# A minibinder against a C-type lysozyme inhibitor domain

The starting design was an 82-residue minibinder that paired its first strand with a strand of the target, a C-type lysozyme inhibitor domain-containing protein from Alphaproteobacteria. All structures and binding effects described here were computed, and would need confirming by experiment.

Target sequence: MRFTLTALTCLALALPVNAETTVNLSLGAVDSIETMTYTCDAAAPLRVQYVNAGENALALTNINGTPRIFVNVVSGSGARYVSGADTLSTKGTTALLENQMDETKVLCEQSSDMLQE

Starting design: SLDFSISLGNEEAEGEKLSSEMIEEIRKVLEKAGASKSEIDNVMRYLRALADFGGKVKQLDDNTFRLLMKGMPSITMRVRAQ

Backbone model:
């Protein structure tokens, strides 16, 4: 117990109360969750978690140190997910990560770590 | 059934390494709640993969687990009885 709140230190220390904001996305019942690791051309490996919950399909990943949520959109082939200027397109064992702002494309292939078993 | 929520904003807090013992405890929670065999199999496969990648878990209550992987959005899994 122990804590009393004696946080009234000097105002010179600037006591901002940071009200940290989180966005919680409640999906309800989930049909499946999967983790996929990709080896990418001239880039760090890409790890993606795919979550399917009814009509909601998401791809969760990290882009350049930032956690990102990609949302599935209509696609003629495979699956397509978008987050900001980034598009993640998957088909079979291939993933393509594109950025519309700088027109970069990173081609990735699923890691063959299942062959180690 | 399993309810998932996904969080951004706050980075990883502390979690504990996702051990074999914790994965088995989660299996027991799923079984007690009446989860189907396919749900249990999917969650177990996911948790083993998460552990292989160095994932962590924080148990929030008897039926709620926050799943953490460095740099990824956090996932909170809530197990509800049928």
């Amino acid at each position: 117990m122990r804590f009393t709140l004696t946080a009234l230190t000097c105002l010179a220390l600037a006591l901002p109360v940071n009200a940290e904001t989180t966005v919680n996305l409640s999906l309800g019942a989930v049909d499946s969750i999967e983790t996929m690791t990709y080896t990418c051309d001239a880039a760090a490996p890409l790890r993606v978690q795919y979550v399917n919950a009814g009509e909601n399909a998401l791809a969760l990943t990290n882009i350049n140190g930032t956690p990102r949520i990609f949302v599935n959109v209509v696609s003629g082939s495979g699956a397509r997910y978008v987050s900001g200027a980034d598009t993640l397109s998957t088909k079979g064992t291939t993933a393509l990560l594109e950025n519309q702002m700088d027109e970069t494309k990173v081609l990735c292939e699923q890691s063959s770590d299942m062959l180690q078993e | 059934s399993l309810d998932f929520s996904i969080s951004l904003g706050n980075e990883e807090a502390e979690g504990e390494k996702l051990s074999s013992e914790m994965i088995e405890e989660i299996r027991k929670v799923l079984e007690k709640a009446g989860a189907s065999k396919s749900e249990i199999d999917n969650v177990m496969r996911y948790l083993r993969a998460l552990a292989d990648f160095g994932g962590k878990v924080k148990q929030l209550d008897d039926n709620t687990f926050r799943l953490l992987m460095k740099g990824m959005p956090s996932i909170t899994m809530r197990v509800r009885a049928q």

In the binder's strand 1, F4 made backbone hydrogen bonds with target L27 and G28 and rested against V30 and I33. Binder I6 paired with target L25 and touched L27, L60 and I69. Helix 2 placed binder N42, R45, Y46 and F53 along target S32 to T35, R47 and Q49, while binder P73 and I75 met target L60. Each variant was built on the best design so far, called the parent sequence.

## The paired strand and the patch around target L60

The S5I replacement seemed to do nothing for predicted binding. Serine in strand 1 had grazed target L25 and S26, whereas isoleucine leaned on N24. Hydrogen bonds from helix 2 also shifted, with no net benefit, so serine stayed.

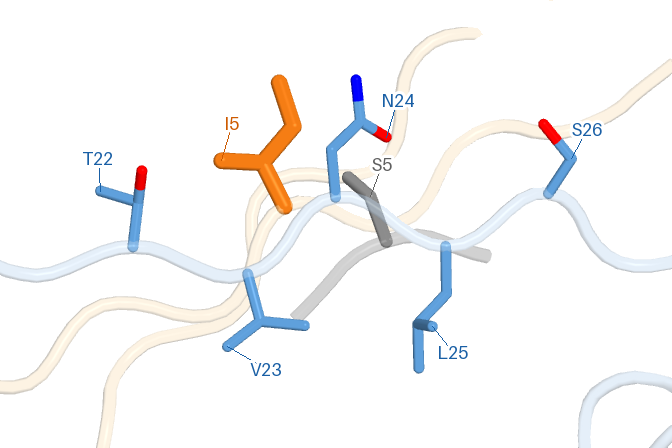
S5I near target N24, L25 and S26, with the old side chain gray, the new one orange and target residues blue. The close-ups each come from a single predicted structure, whose polar contacts are dashed; a bond that most other predictions lack is treated as absent in the text.

Against the parent sequence, I75H was predicted to bind far more weakly and was dropped. Isoleucine in strand 4 had rested on target L60, and the variant could not be placed reliably. A polar ring probably suited that greasy patch poorly.

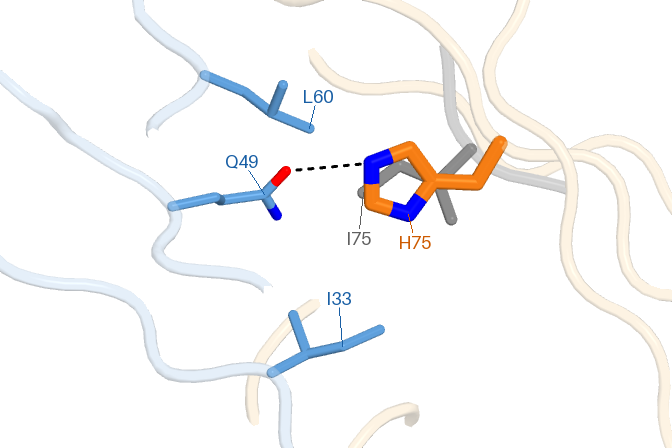
I75H with target I33, Q49 and L60.

With F4R/Y46F/L50Q, the complex was expected to form less readily, and no dependable structure emerged. This rejected variant put a charge where F4 had met target V30 and I33, removed the hydroxyl from Y46, which had hydrogen-bonded to target Q49, and made a helix leucine polar. Any of these could have contributed.

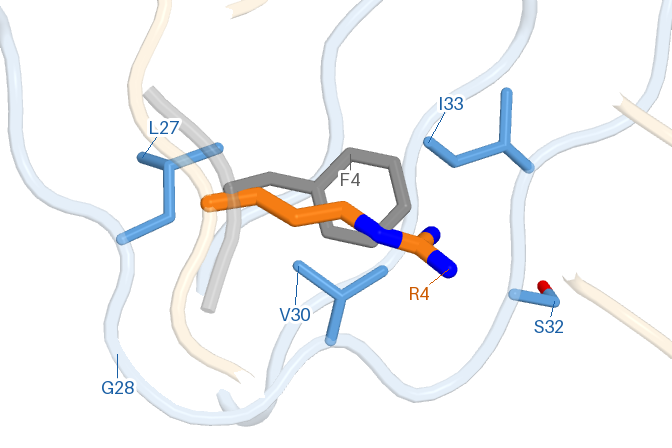
F4R with target L27, V30 and I33.

The L2F/E11Q/G71S variant was expected to bind far more weakly than the parent sequence and was discarded, its placement uncertain. Binder L2 and E11 had made little or no target contact, but the G71 backbone had hydrogen-bonded to target N62. That loop may have needed glycine's flexibility, though G71S was never tested alone.

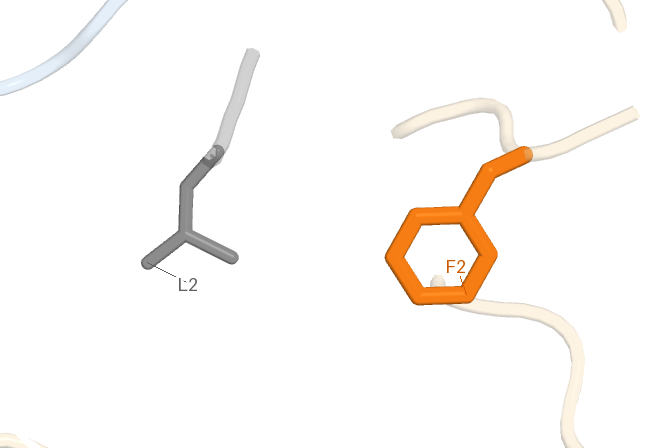
L2F, with the variant laid onto the earlier design's pose and no target residue close enough to draw.

D3M appeared to make no difference to computed binding and was not kept. Aspartate and methionine both lay against target G28, suggesting that this contact did not depend on charge.

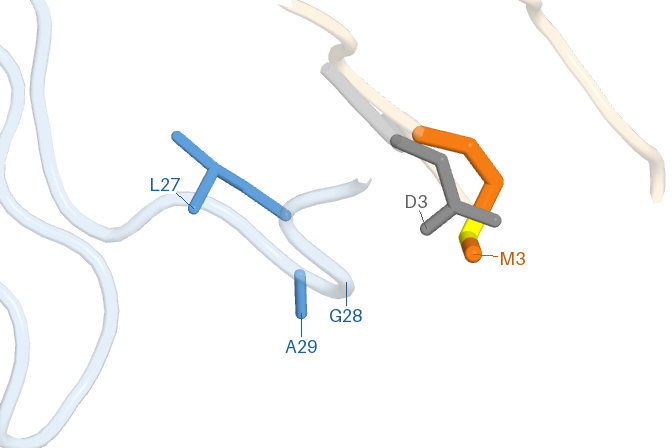
D3M with target L27, G28 and A29.

Compared with the parent sequence, D3L/I6L/I75F came out weaker in the prediction and was set aside. Binder L3 still touched target G28, and binder L6 kept its backbone pairing but lost target L27. The larger F75 reached target I33 and V51 as well as L60, while helix 2 lost contacts. Extra hydrophobic bulk may have disturbed the fit.

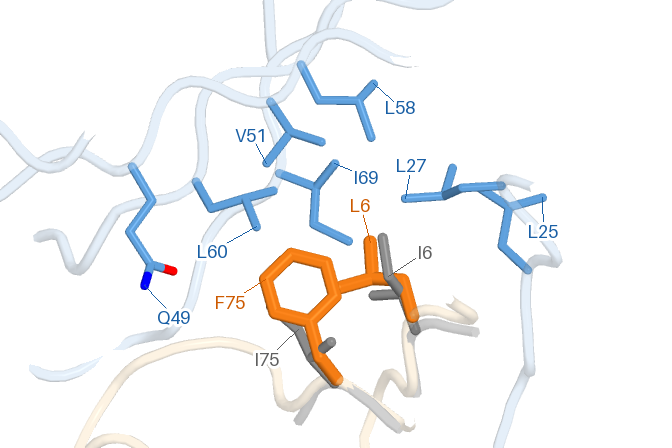
I6L/I75F near target L27, V51 and L60, with the old binder laid onto the new pose.

## Helix 2 and the surrounding surface

With F53Q/M69H/I75M, the complex was predicted to form about as readily, so the parent sequence stood. Binder Q53 exchanged packing against target T35 and R47 for a hydrogen bond to T37. Binder H69 still met target R47, and binder M75 only brushed the patch around target L60. Gains and losses may have cancelled.

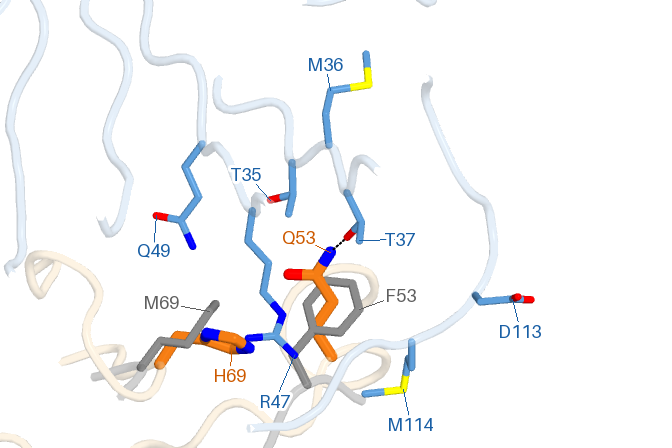
F53Q/M69H with target T35, T37 and R47.

The D52K variant was expected to bind more tightly and became the parent sequence. Aspartate had made no lasting target contact, and lysine only grazed target M114. Elsewhere, binder I6 gained target V51 and binder L8 gained target V23, while binder N42 and Y46 lost hydrogen bonds. A positive charge may have suited nearby target D113, but the contacts gave no clear explanation.

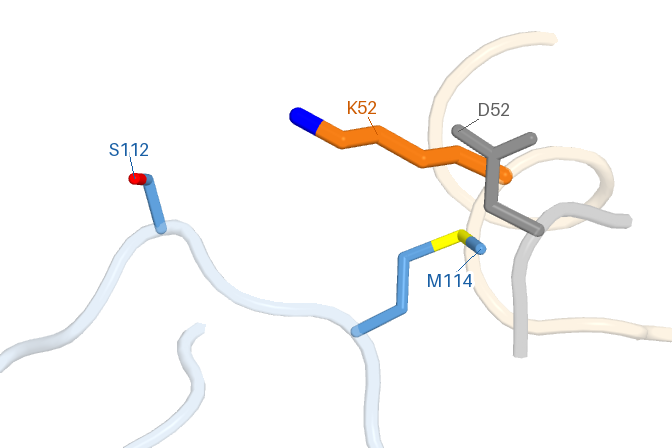
D52K with target S112 and M114.

The N42L replacement seemed to help predicted binding and was carried forward. Asparagine had by then only skimmed target D31, whereas leucine settled against V30, S32 and I33. It probably extended the hydrophobic cluster around binder F4, although binder I75 lost touch with target I33.

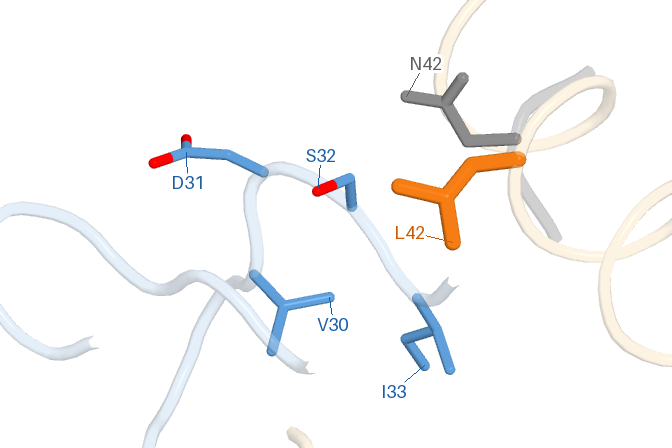
N42L with target V30, D31, S32 and I33.

Set against this new parent sequence, F4D was computed to bind far more weakly and was rejected. No trustworthy arrangement was found. Aspartate presumably could not replace the ring against target V30 and I33, since burying a charge among nonpolar groups is costly.

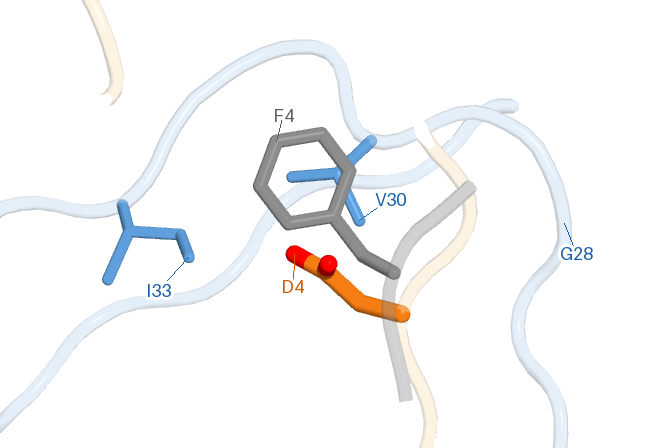
F4D with target G28, V30 and I33.

After R80I, the modelled complex formed about as readily as before. Neither side chain at this strand 4 position engaged the target consistently, and arginine was retained.

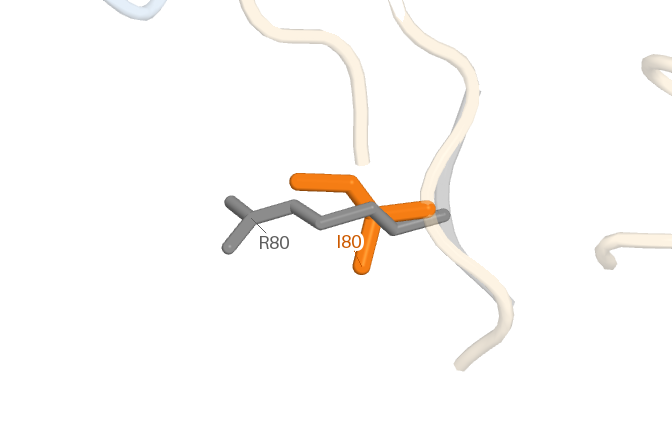
R80I, with no target residue close enough to draw.

The L42Q variant was expected to bind far more weakly, so leucine stayed. Glutamine touched target S32 and hydrogen-bonded to its backbone, but gave up V30 and I33. Together with the earlier asparagine, this suggested that nonpolar packing was worth more here than an amide's hydrogen bond.

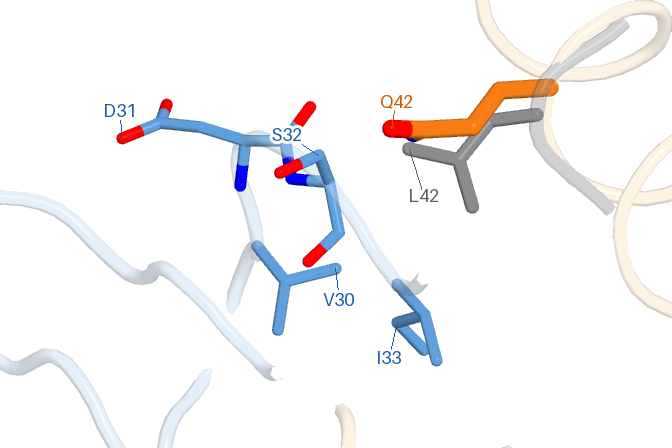
L42Q with target V30, S32 and I33.

L2Y/D3E/A49R seemed to hurt predicted binding badly and was abandoned. Contacts at binder positions 2 and 3 changed little, while R49 hydrogen-bonded to the backbone of target T35, which alanine had scarcely reached. However, binder L8, L42 and F53 lost target V23, I33 and T37, respectively. The long arginine may have displaced the helix, but its effect was not isolated.

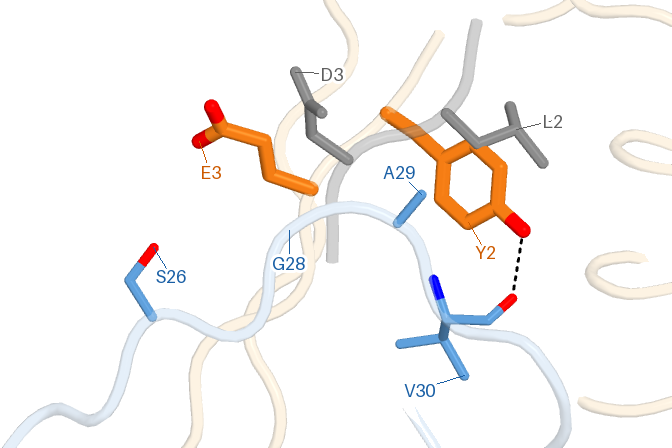
L2Y/D3E with target G28, A29 and V30.

R45W and the parent sequence were roughly equivalent in predicted affinity, and arginine remained. Its salt bridge to target E34 gave way to tryptophan's packing and hydrogen bond with the same residue, apparently an even trade.

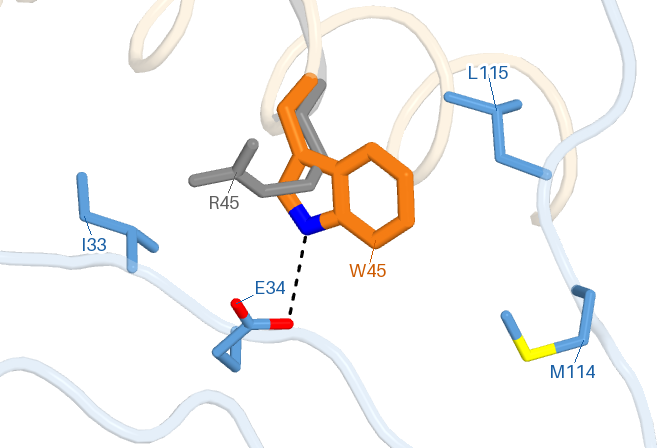
R45W with target I33, E34 and M114.

With L50V/F53H/L68F, the complex was predicted to form more readily, and this variant became the parent sequence. Binder F53 had lain across target T35, T37, R47 and M114, whereas histidine packed against R47 and hydrogen-bonded to it. Binder position 50 still only grazed target Q49, and position 68 in strand 3 had no lasting target contact. The new bond or altered packing within the binder could have been responsible.

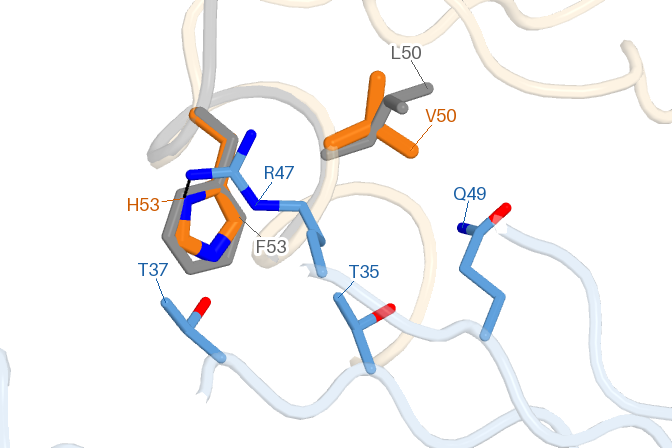
L50V/F53H near target T35, R47 and Q49, with the old binder laid onto the new pose.

The E16Y variant was expected to bind about as tightly and was not adopted. Neither residue in this binder loop held on to the target. The salt bridge from binder R45 to target E34 disappeared, again suggesting that it was dispensable.

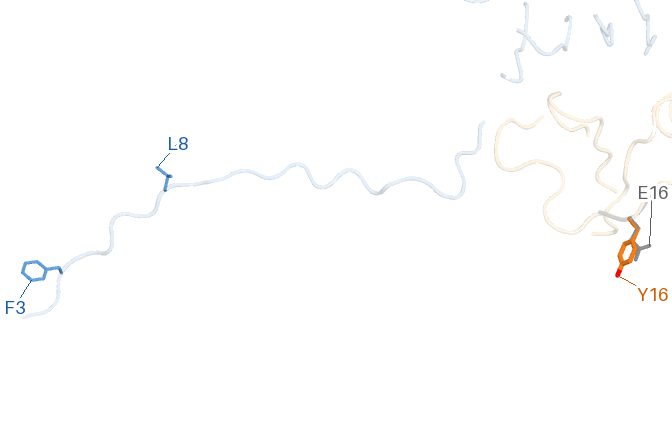
E16Y with target F3 and L8.

## Strand 1 beside target V30 and I33

The F4N/E25I/I75D replacements appeared to harm computed binding severely, and the variant, which had no reliable placement, was dropped. Polar groups replaced the side chains that had covered target V30, I33 and L60, a plausible cause. The role of position 25 in helix 1, previously against target F3, could not be separated.

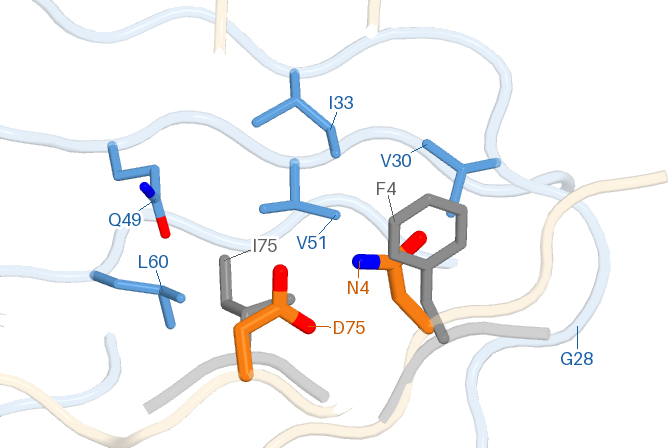
F4N/I75D with target V30, I33, V51 and L60.

Relative to the parent sequence, F4T/M69E/I75Y was far weaker in predicted binding and was discarded. Its new contacts were uncertain. Binder M69 had lain against target T35, R47 and Q49, so glutamate might have paired with that arginine. Any such benefit was perhaps outweighed by losing the F4 ring or bringing a bulky tyrosine toward target L60.

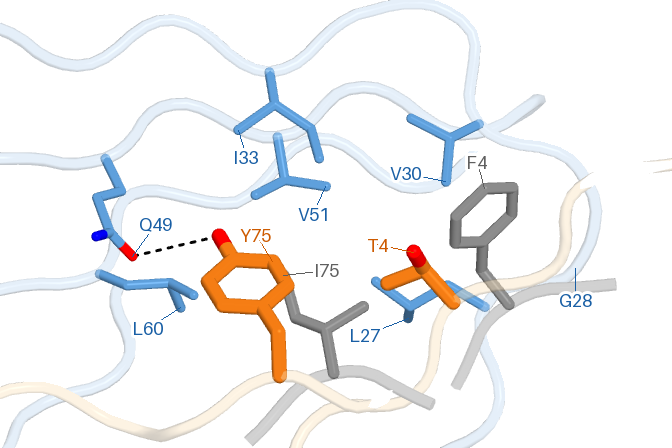
F4T/I75Y with target V30, I33, Q49 and L60.

With F4L alone, the complex was predicted to form far less readily, so phenylalanine stayed. Leucine kept the backbone bonds and the contacts with target V30 and I33, and even added packing against L27 and V51. Yet binder L8 lost its packing against target V23 and P67, and binder L42 lost target D31. Hydrophobicity alone seemed insufficient, and the ring's shape may have seated the whole strand.

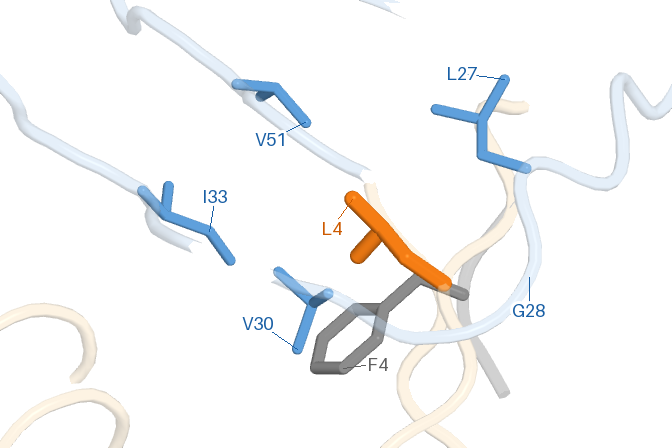
F4L with target L27, V30, I33 and V51.

## The interface as a whole

The best design carried N42L/L50V/D52K/F53H/L68F. It was predicted to bind far better than the starting design, with a confidently modelled interface.

Final design: SLDFSISLGNEEAEGEKLSSEMIEEIRKVLEKAGASKSEIDLVMRYLRAVAKHGGKVKQLDDNTFRLFMKGMPSITMRVRAQ

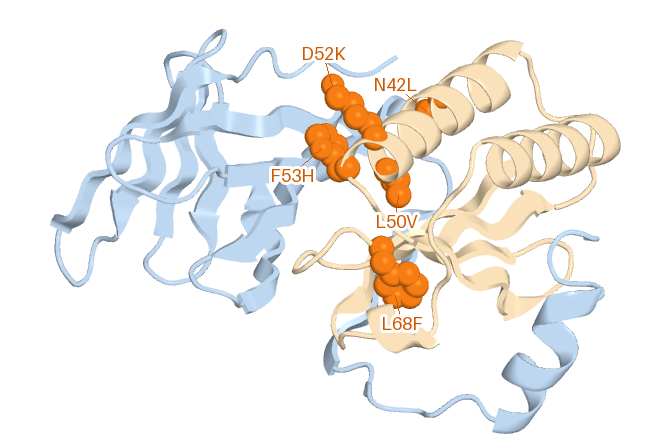
The final complex, with the target pale blue, the binder pale orange and side chains that differ from the start as orange spheres.

The predictions favored a binder that paired F4, I6 and L8 with the target strand from V23 to G28 and covered the adjoining nonpolar surface. Phenylalanine at binder position 4 and leucine at 42 suited the region around target I33, while isoleucine at 75 suited target L60. Further along helix 2, they favored lysine at 52, which in the final model hydrogen-bonded to the backbone of target D113, and histidine at 53 against target R47, at least alongside binder V50 and F68. Binder M69, G71, M72 and P73 completed the interface, while positions 3, 5, 16, 45 and 80 each tolerated a replacement without gain.

The predictions argued against giving up the ring at binder position 4, even for leucine, and against polar side chains at 42 or 75. They also discouraged trading well-fitted packing around target V30 and I33 for an extra hydrogen bond.